# A nanobody against a Magnetococcales DUF2300 protein

The starting design is a 120-residue nanobody that sits against a largely helical surface of its target, a DUF2300 domain-containing protein from Magnetococcales. All structures and binding effects described here are computed, and none has been measured.

Target sequence: MKNWPSAIILCGALLYATTLPAQPRCTPDAALQQWLLTQAKGWHTLLQHYPGLEEPPPLRLCRIAHGQPHTDHGEIRLPPMPAEELRLAAAHEYLHLHFRHHPNGRDEPFIEQLARALILGEPPP

Starting nanobody: QVQLQESGGGSVQAGGSLRLSCVASGSTSSIVSMDWYRQAPGKQRELVAGILFGTITNYGDFVKGRFTISRDNAKNTVYLQMDSLKPEDTAVYYCAAFVRVAPVDYEQYWGHGTQVTVSS

Predicted complex (target, then binder):
């Protein structure tokens, strides 16, 4: 009895369940989120008049165990990385959200260059 | 400390042109934007045009392609080319600059302003 229901049902039911794309588990990072909110307030002073800017999205930031930095449904998702690189990645993803309805929002060189200028003080080339 | 000096204001007939200049001096390496604002009597100061990080330009909606902000090769100088001027463009025009004073702290510096008067 124990061998039939568990093995067969799990294999059959889970086969098409495992075809669903699962989001990586993402643990909220309140400290990094608060740090990013503080940066965003400062950046707003500079960016508020830039053409095509939208209202700031609700900021949610969390950590994933693997993968690349990305944003999904307004949530910034960051893997393990050194602290300086982590802050730059947070800024980069936030700028994608801020420019989400502007053509520059899909321009990776523009977003990275702006993030580096804001975080590291690097001038654009 | 950054000092900003405007020039090029004056009187012109509607449909005419003016070119404003703003020269920044002092600790200019920390400037992250240079901008033009205007204030007409009884109105709030409003953005006319700006250059962020030396390359990213922005214009107020009322500009509608009539004004062009640019930077000369000597840097620390920005221009506002104002074409097709209208009487409603009459205002004091101010140069402003944002200076990075800490990683996420910016201070804004202002010039003294230059009068632009557009007659009907």
């Amino acid at each position: 009895m124990k061998n039939w229901p568990s093995a067969i049902i799990l294999c059959g039911a889970l086969l098409y369940a495992t075809t669903l794309p699962a989001q990586p588990r993402c643990t909220p990072d309140a400290a990094l989120q608060q740090w990013l909110l503080t940066q965003a307030k400062g950046w707003h002073t500079l960016l508020q008049h830039y053409p095509g800017l939208e209202e700031p999205p609700p900021l949610r930031l969390c950590r994933i165990a693997h993968g690349q930095p990305h944003t999904d449904h307004g949530e910034i998702r960051l893997p393990p990385m050194p602290a300086e690189e982590l802050r730059l990645a947070a800024a980069h993803e936030y700028l994608h959200l801020h420019f989400r309805h502007h053509p520059n929002g899909r321009d990776e060189p523009f977003i990275e260059q702006l993030a580096r200028a804001l975080i590291l003080g690097e001038p654009p080339p | 400390q950054v000092q900003l000096q405007e020039s090029g204001g004056g009187s012109v007939q509607a449909g005419g042109s003016l070119r404003l200049s703003c020269v920044a001096s002092g600790s200019t390496s920390s400037i992250v934007s240079m901008d033009w604002y205007r204030q007409a009597p009884g109105k709030q100061r409003e953005l006319v045009a700006g250059i962020l990080f030396g390359t990213i330009t922005n214009y107020g909606d009322f500009v509608k392609g009539r004004f062009t902000i640019s930077r000369d090769n000597a840097k620390n100088t920005v221009y506002l080319q104002m074409d097709s001027l209208k009487p409603e463009d009459t205002a004091v025009y101010y140069c402003a600059a944002f200076v990075r004073v800490a990683p996420v702290d910016y201070e804004q510096y202002w010039g003294h302003g230059t009068q632009v008067t557009v007659s009907s």

Numbering runs sequentially along each chain, without an antibody scheme. The binder's Val32 (CDR1), Leu52 (CDR2), Phe98 and Tyr106 (both CDR3) gather around target Leu46. Elsewhere in CDR2, Phe53 lies on a nonpolar patch around target Leu114, while Arg100 in CDR3 hydrogen-bonds to the target backbone.

Each step mutates the reference, the best design so far. Residues belong to the binder unless marked as the target's.

## CDR2 and the neighboring loops

Step 1. Would you estimate that Ile56→Tyr improves, impairs or maintains binding?

Prediction: It likely improves binding. In CDR2, Ile56 rests on target Tyr50 and Phe110. Tyrosine keeps both contacts, reaches target Pro124 and hydrogen-bonds to target Gln113, while Thr55 also meets that proline. The larger ring plausibly suits this ring-rich surface. Tyr56 joins the reference.

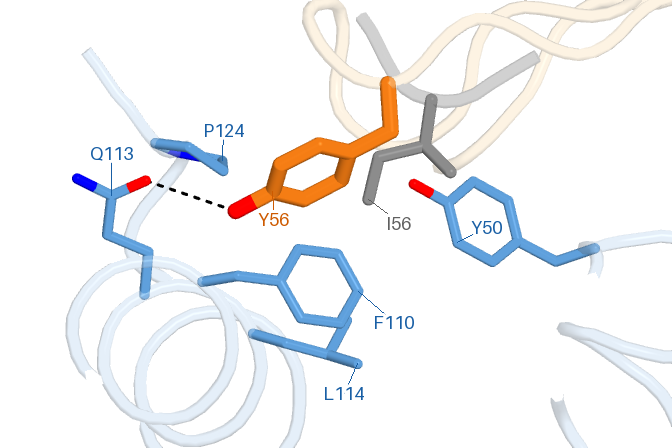
Ile56→Tyr, with the old side chain gray, the new one orange, and target Tyr50, Phe110, Gln113 and Pro124 blue. Throughout, dashed lines are the polar contacts of just the one model drawn; only those that persist from model to model count as bonds in the text.

Step 2. Does the nanobody bind better with Ser33→Ala and Gly54→Arg?

Prediction: No, worse. Neither position 33 in CDR1 nor 54 in CDR2 touches the target consistently, before or after. The contacts do not explain the loss, and neither mutation can be blamed alone.

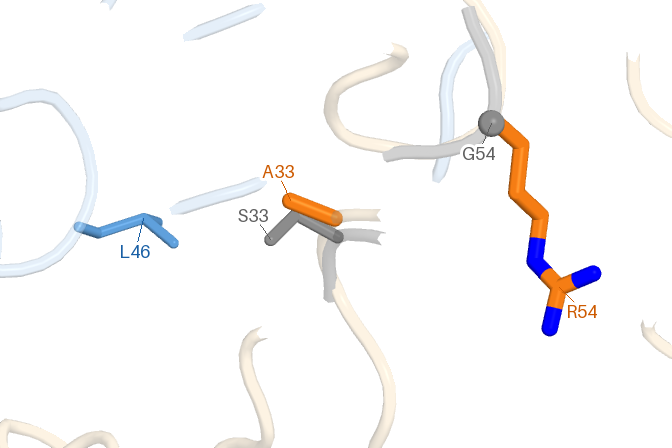
Ser33→Ala and Gly54→Arg, shown with target Leu46.

Step 3. If a variant with Asn58→Leu and Val104→Gly were built, would it beat the reference?

Prediction: Most likely, yes. In CDR2, Leu58 gives up asparagine's hydrogen bond to the backbone of target His49 and lies against target His49, Tyr50 and Pro51. In CDR3, Gly104 trades valine's contact with target Thr38 and Gln39 for a backbone hydrogen bond to that glutamine. Either exchange could be responsible, and both carry forward.

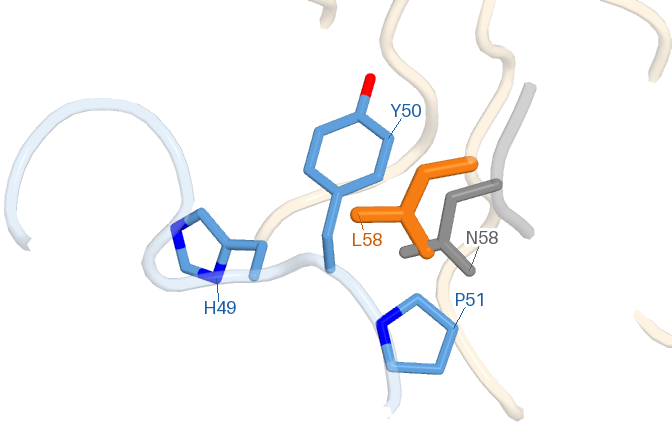
Asn58→Leu beside target His49, Tyr50 and Pro51.

Step 4. Is Phe53→Asn an upgrade?

Prediction: No, a major downgrade. Phe53 covers target Leu114, Ala117, Leu118 and Pro124, whereas the asparagine variant cannot be placed reliably on the target. A small polar amide is probably a poor partner for this greasy patch.

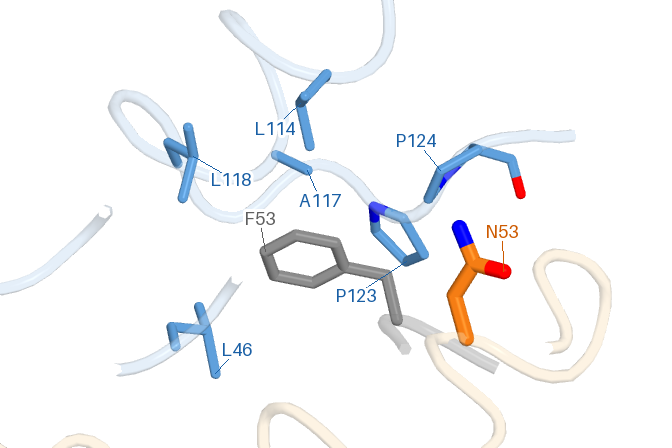
Phe53→Asn overlaid on the earlier pose, with target Leu114, Ala117, Leu118 and Pro124.

Step 5. Are Leu52→Phe and Tyr56→Val together likely to harm binding?

Prediction: Yes, likely very harmful. Phe52 keeps leucine's contact with target Leu46 and adds target Leu47 and Tyr50. Position 56 leaves target Phe110 and Pro124 for target Gln113 and Leu114. The binder shifts, and Phe53 loses target Leu114 and Pro124. That displacement may outweigh the new contacts, though the two mutations' effects cannot be separated.

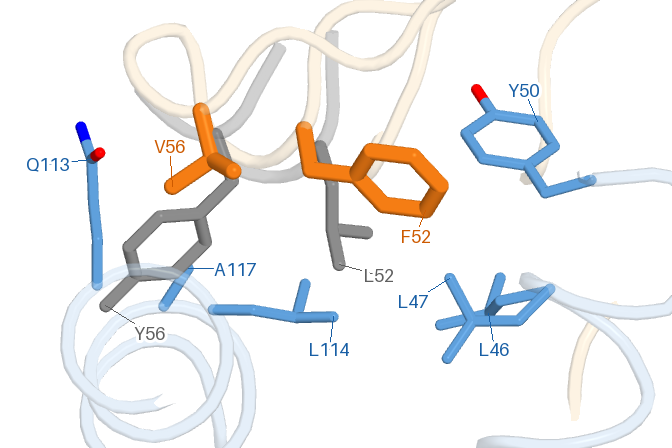
Leu52→Phe and Tyr56→Val near target Leu46, Tyr50 and Leu114, with the old binder overlaid on the new pose.

Step 6. Should Phe53→Arg with Thr55→Ala improve, impair or maintain binding?

Prediction: The pair likely impairs it severely. In the reference, Phe53 covers its nonpolar patch and Thr55 touches target Pro124, hydrogen-bonding to its backbone. The variant has no dependable bound arrangement. Placing a charge on the patch may be costly, as may removing the threonine hydroxyl.

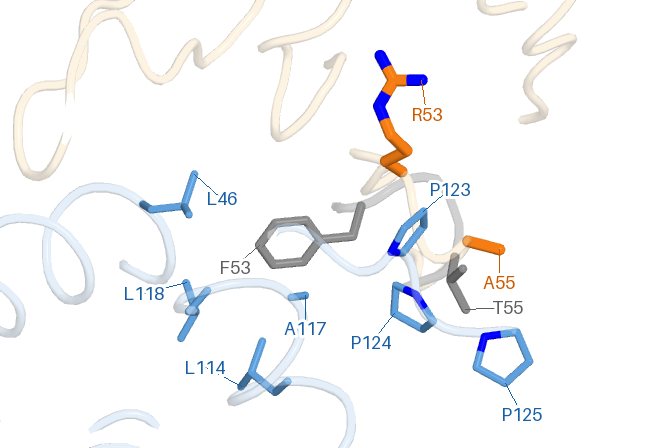
Phe53→Arg and Thr55→Ala overlaid on the earlier pose, with target Leu114, Leu118 and Pro124.

## Around target Leu46

Step 7. Does the nanobody bind better with Ser33→Thr?

Prediction: No, worse. Serine only grazes target Leu46, and threonine, with its extra methyl, settles against it. Asp35 gains a hydrogen bond to target Tyr50 and Leu52 reaches target Leu47, but Leu58 loses target His49. These changes offer no clear cause, and they show that added contact need not help.

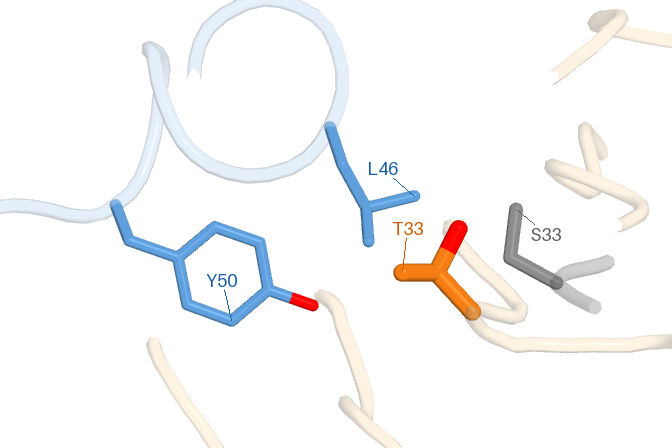
Ser33→Thr with target Leu46 and Tyr50.

Step 8. Assuming the Leu52→Tyr variant were built, would it beat the reference?

Prediction: Probably not; it would fall far short. Leu52 meets target Leu46, one aliphatic side chain against another. With tyrosine, no convincing pose emerges, perhaps because the rigid ring and its hydroxyl are hard to accommodate here.

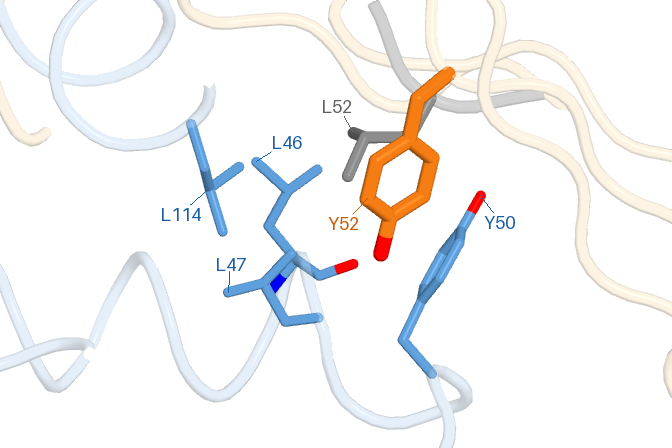
Leu52→Tyr overlaid on the earlier pose, with target Leu46, Leu47, Tyr50 and Leu114.

Step 9. Is Phe98→Leu an upgrade?

Prediction: No, a steep downgrade. Phe98 in CDR3 lies across target Thr45 and Leu46, and with leucine the binder's placement becomes uncertain. Both side chains are hydrophobic, which suggests that the ring's breadth or reach matters against this helix.

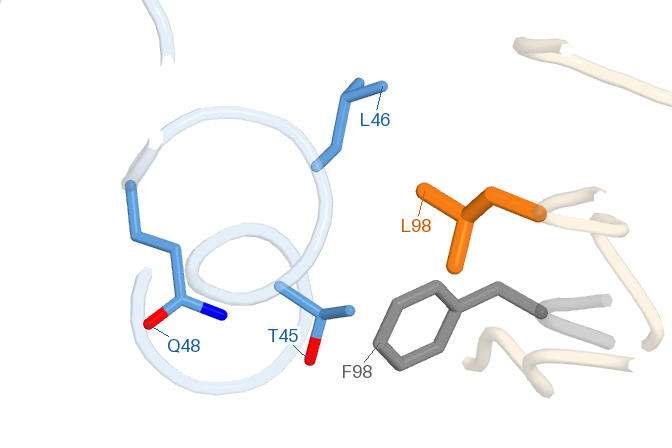
Phe98→Leu with target Thr45, Leu46 and Gln48.

Step 10. Is Leu52→Asn likely to be harmful to binding?

Prediction: Yes, likely very harmful. Asparagine is close in size to the leucine that touches target Leu46, yet it yields no trustworthy pose. Taken with the aromatic substitutions, this suggests that position 52 needs both moderate size and a nonpolar surface.

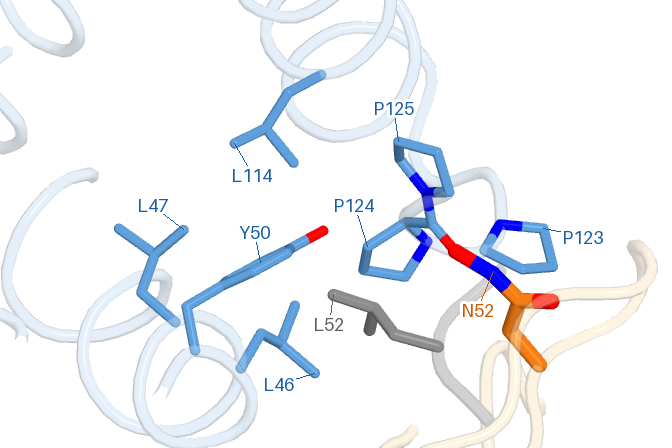
Leu52→Asn with target Leu46, Leu47, Tyr50 and Leu114.

## The CDR2 and CDR3 faces

Step 11. Would you expect Tyr56→Lys to improve, impair or maintain binding?

Prediction: It likely impairs binding greatly. Tyr56 leans on target Phe110 and Pro124, but lysine finds no lasting partner, and the binder sits differently. A flexible, charged chain presumably cannot replace the ring's flat face.

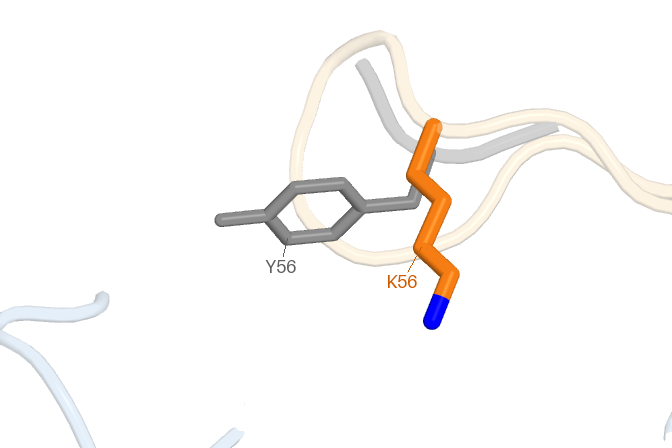
Tyr56→Lys, with the old binder overlaid on the new pose.

Step 12. Does the nanobody bind better with Tyr106→Phe?

Prediction: No, much worse. This CDR3 ring still touches target Gly42, Trp43 and Leu46, and adds target Leu118. Meanwhile Tyr37 replaces Leu58 against target His49. Only a hydroxyl is removed, so it appears important, although the reference's contacts do not reveal why.

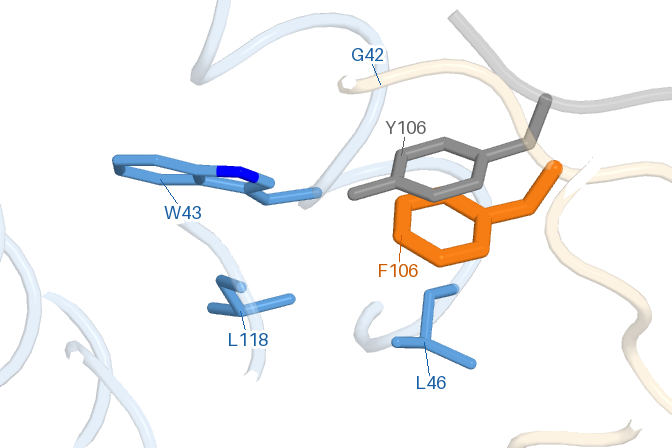
Tyr106→Phe with target Gly42, Trp43, Leu46 and Leu118.

Step 13. If built, would the Arg100→Leu variant outdo the reference?

Prediction: Probably not; it would trail by a wide margin. Arg100 hydrogen-bonds to the backbone of target Ala117, near a helix end. Leucine touches target Ala117, Leu118 and Gly121, but its side chain cannot make that bond. The binder shifts, separating Phe53 from target Leu118, Tyr56 from target Pro124 and breaking Gly104's bond to target Gln39. Arginine may therefore act as an anchor.

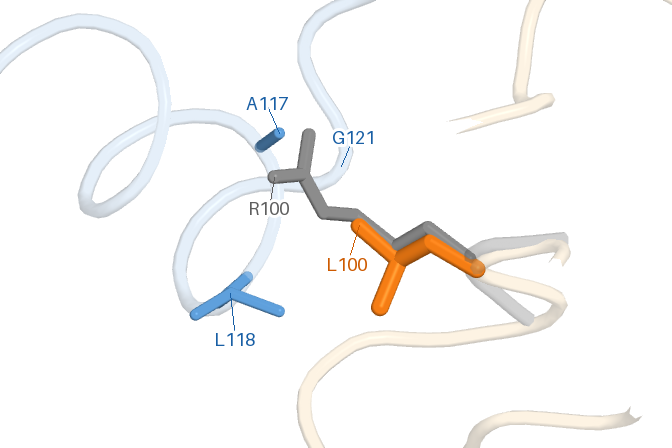
Arg100→Leu near target Ala117, Leu118 and Gly121, with the old binder overlaid on the new pose.

Step 14. Is the reversion Tyr56→Ile an upgrade?

Prediction: No, a downgrade. Isoleucine keeps target Phe110 but exchanges target Pro124 for target Gln113 and Leu114. Asp35 and Leu47 gain contact with target Tyr50, while Phe53, Leu58 and Gly104 each give up an interaction. As in step 1, tyrosine seems the better shape for this surface.

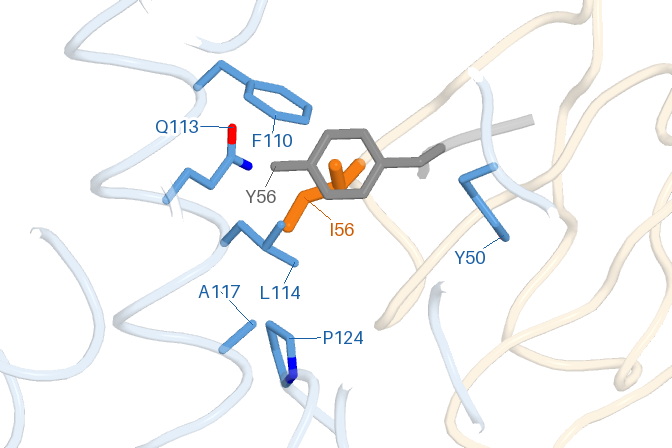
Tyr56→Ile with target Phe110, Gln113, Leu114 and Pro124.

Step 15. Are Ser33→Arg and Phe53→Thr together likely to hurt binding?

Prediction: Yes, likely harmful. Where serine only brushes target Leu46, Arg33 rests on it and hydrogen-bonds to the backbone of target Leu46 and Gln48. Thr53, however, retains only target Ala117 from phenylalanine's patch, and Tyr56 loses target Pro124. The lost nonpolar contact may outweigh the gains, which include a bond from Tyr106 to target Trp43, but neither mutation is tested alone.

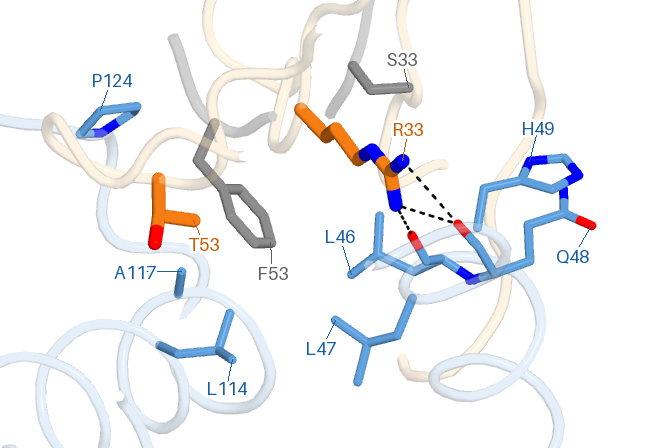
Ser33→Arg and Phe53→Thr with target Leu46, Gln48, Leu114 and Ala117.

Step 16. Should Tyr106→Asn improve, impair or maintain binding?

Prediction: It likely impairs binding sharply. Tyr106 spans target Gly42, Trp43 and Leu46, and the asparagine variant has no well-defined position on the target. Alongside step 12, this suggests that neither a short polar group nor a bare ring is enough.

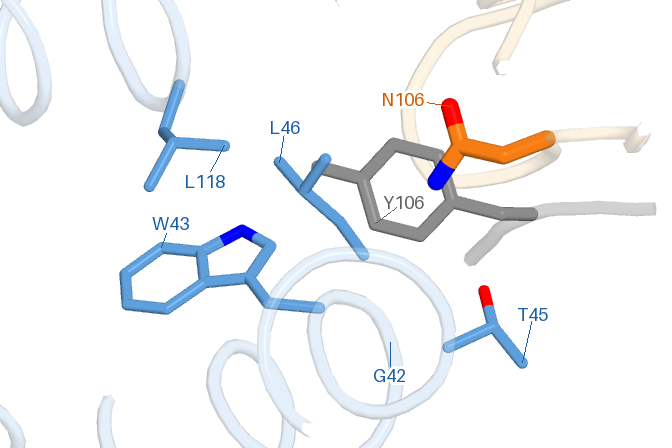
Tyr106→Asn with target Gly42, Trp43, Leu46 and Leu118.

Step 17. Does the nanobody bind better with Phe53→Leu?

Prediction: Yes, better. Leucine keeps target Leu114 and Pro124 while trading target Ala117 and Leu118 for target Phe110 and Gln113. The binder shifts: Val32 moves from target Leu46 to target Leu118, Asp35 hydrogen-bonds to target Tyr50, and framework Tyr37 meets target His49. Leu58 lets go of that histidine, and Tyr56 of target Pro124. A smaller but still hydrophobic side chain may let the whole face settle more comfortably. Leu53 joins the reference.

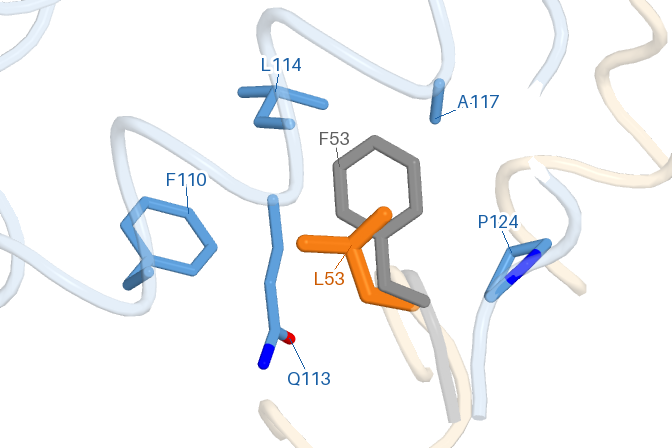
Phe53→Leu near target Phe110, Gln113, Leu114 and Pro124, with the old binder overlaid on the new pose.

Step 18. Assuming the Arg100→Lys variant were built, would it beat the reference?

Prediction: Probably not; it would fall far short. Arg100 now hydrogen-bonds to the backbone of target Leu118 and Ile119. Lysine keeps the charge and still touches target Leu118 and Gly121, but loses the bond to target Ile119. Arginine's forked guanidinium group probably bridges these backbone carbonyls better than an amine can.

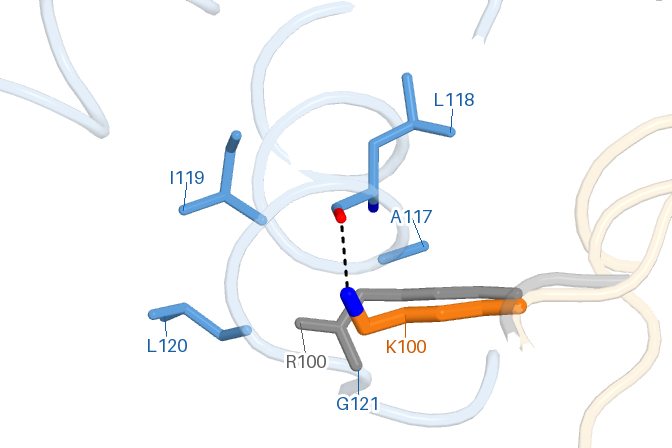
Arg100→Lys with target Leu118, Ile119 and Gly121.

## The whole interface

The best design overall comes from step 17 and carries Phe53→Leu, Ile56→Tyr, Asn58→Leu and Val104→Gly. It is predicted to bind far better than the starting nanobody, with moderate confidence in the modelled interface.

Final nanobody: QVQLQESGGGSVQAGGSLRLSCVASGSTSSIVSMDWYRQAPGKQRELVAGILLGTYTLYGDFVKGRFTISRDNAKNTVYLQMDSLKPEDTAVYYCAAFVRVAPGDYEQYWGHGTQVTVSS

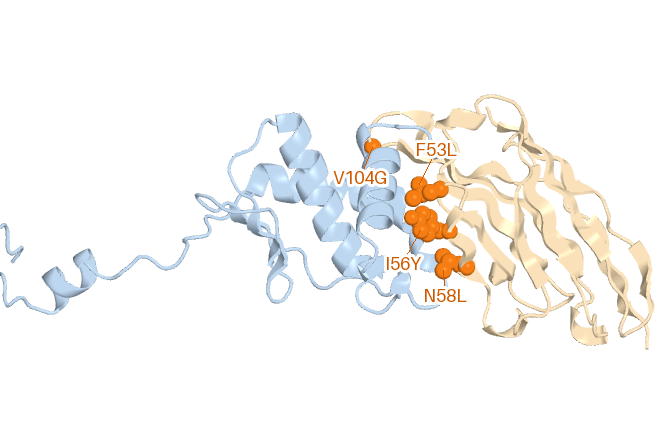
The final complex, with the target pale blue, the binder pale orange and side chains that differ from the start as orange spheres.

The predictions favor a hydrophobic center with carefully sized side chains. Leucines at binder positions 52 and 53 cover target Leu46, Phe110, Leu114 and Pro124. Rings are preferred beside them, with Tyr56 on target Phe110 and Phe98 on target Trp43, Thr45 and Leu46. Leu58 and Gly104 are supported only as a pair.

At the helix end around target Leu118, the predictions favor specific hydrogen-bond donors. Arg100 engages the backbone there, and in the final pose so does Tyr106, whose ring rests on target Gly42 and Trp43.

They argue against polar or charged replacements at binder positions 52 and 53, aromatic bulk at 52, and removing the rings at 56, 98 or 106. Even the conservative Ser33→Thr, Arg100→Lys and Tyr106→Phe are predicted to weaken binding, the last two greatly.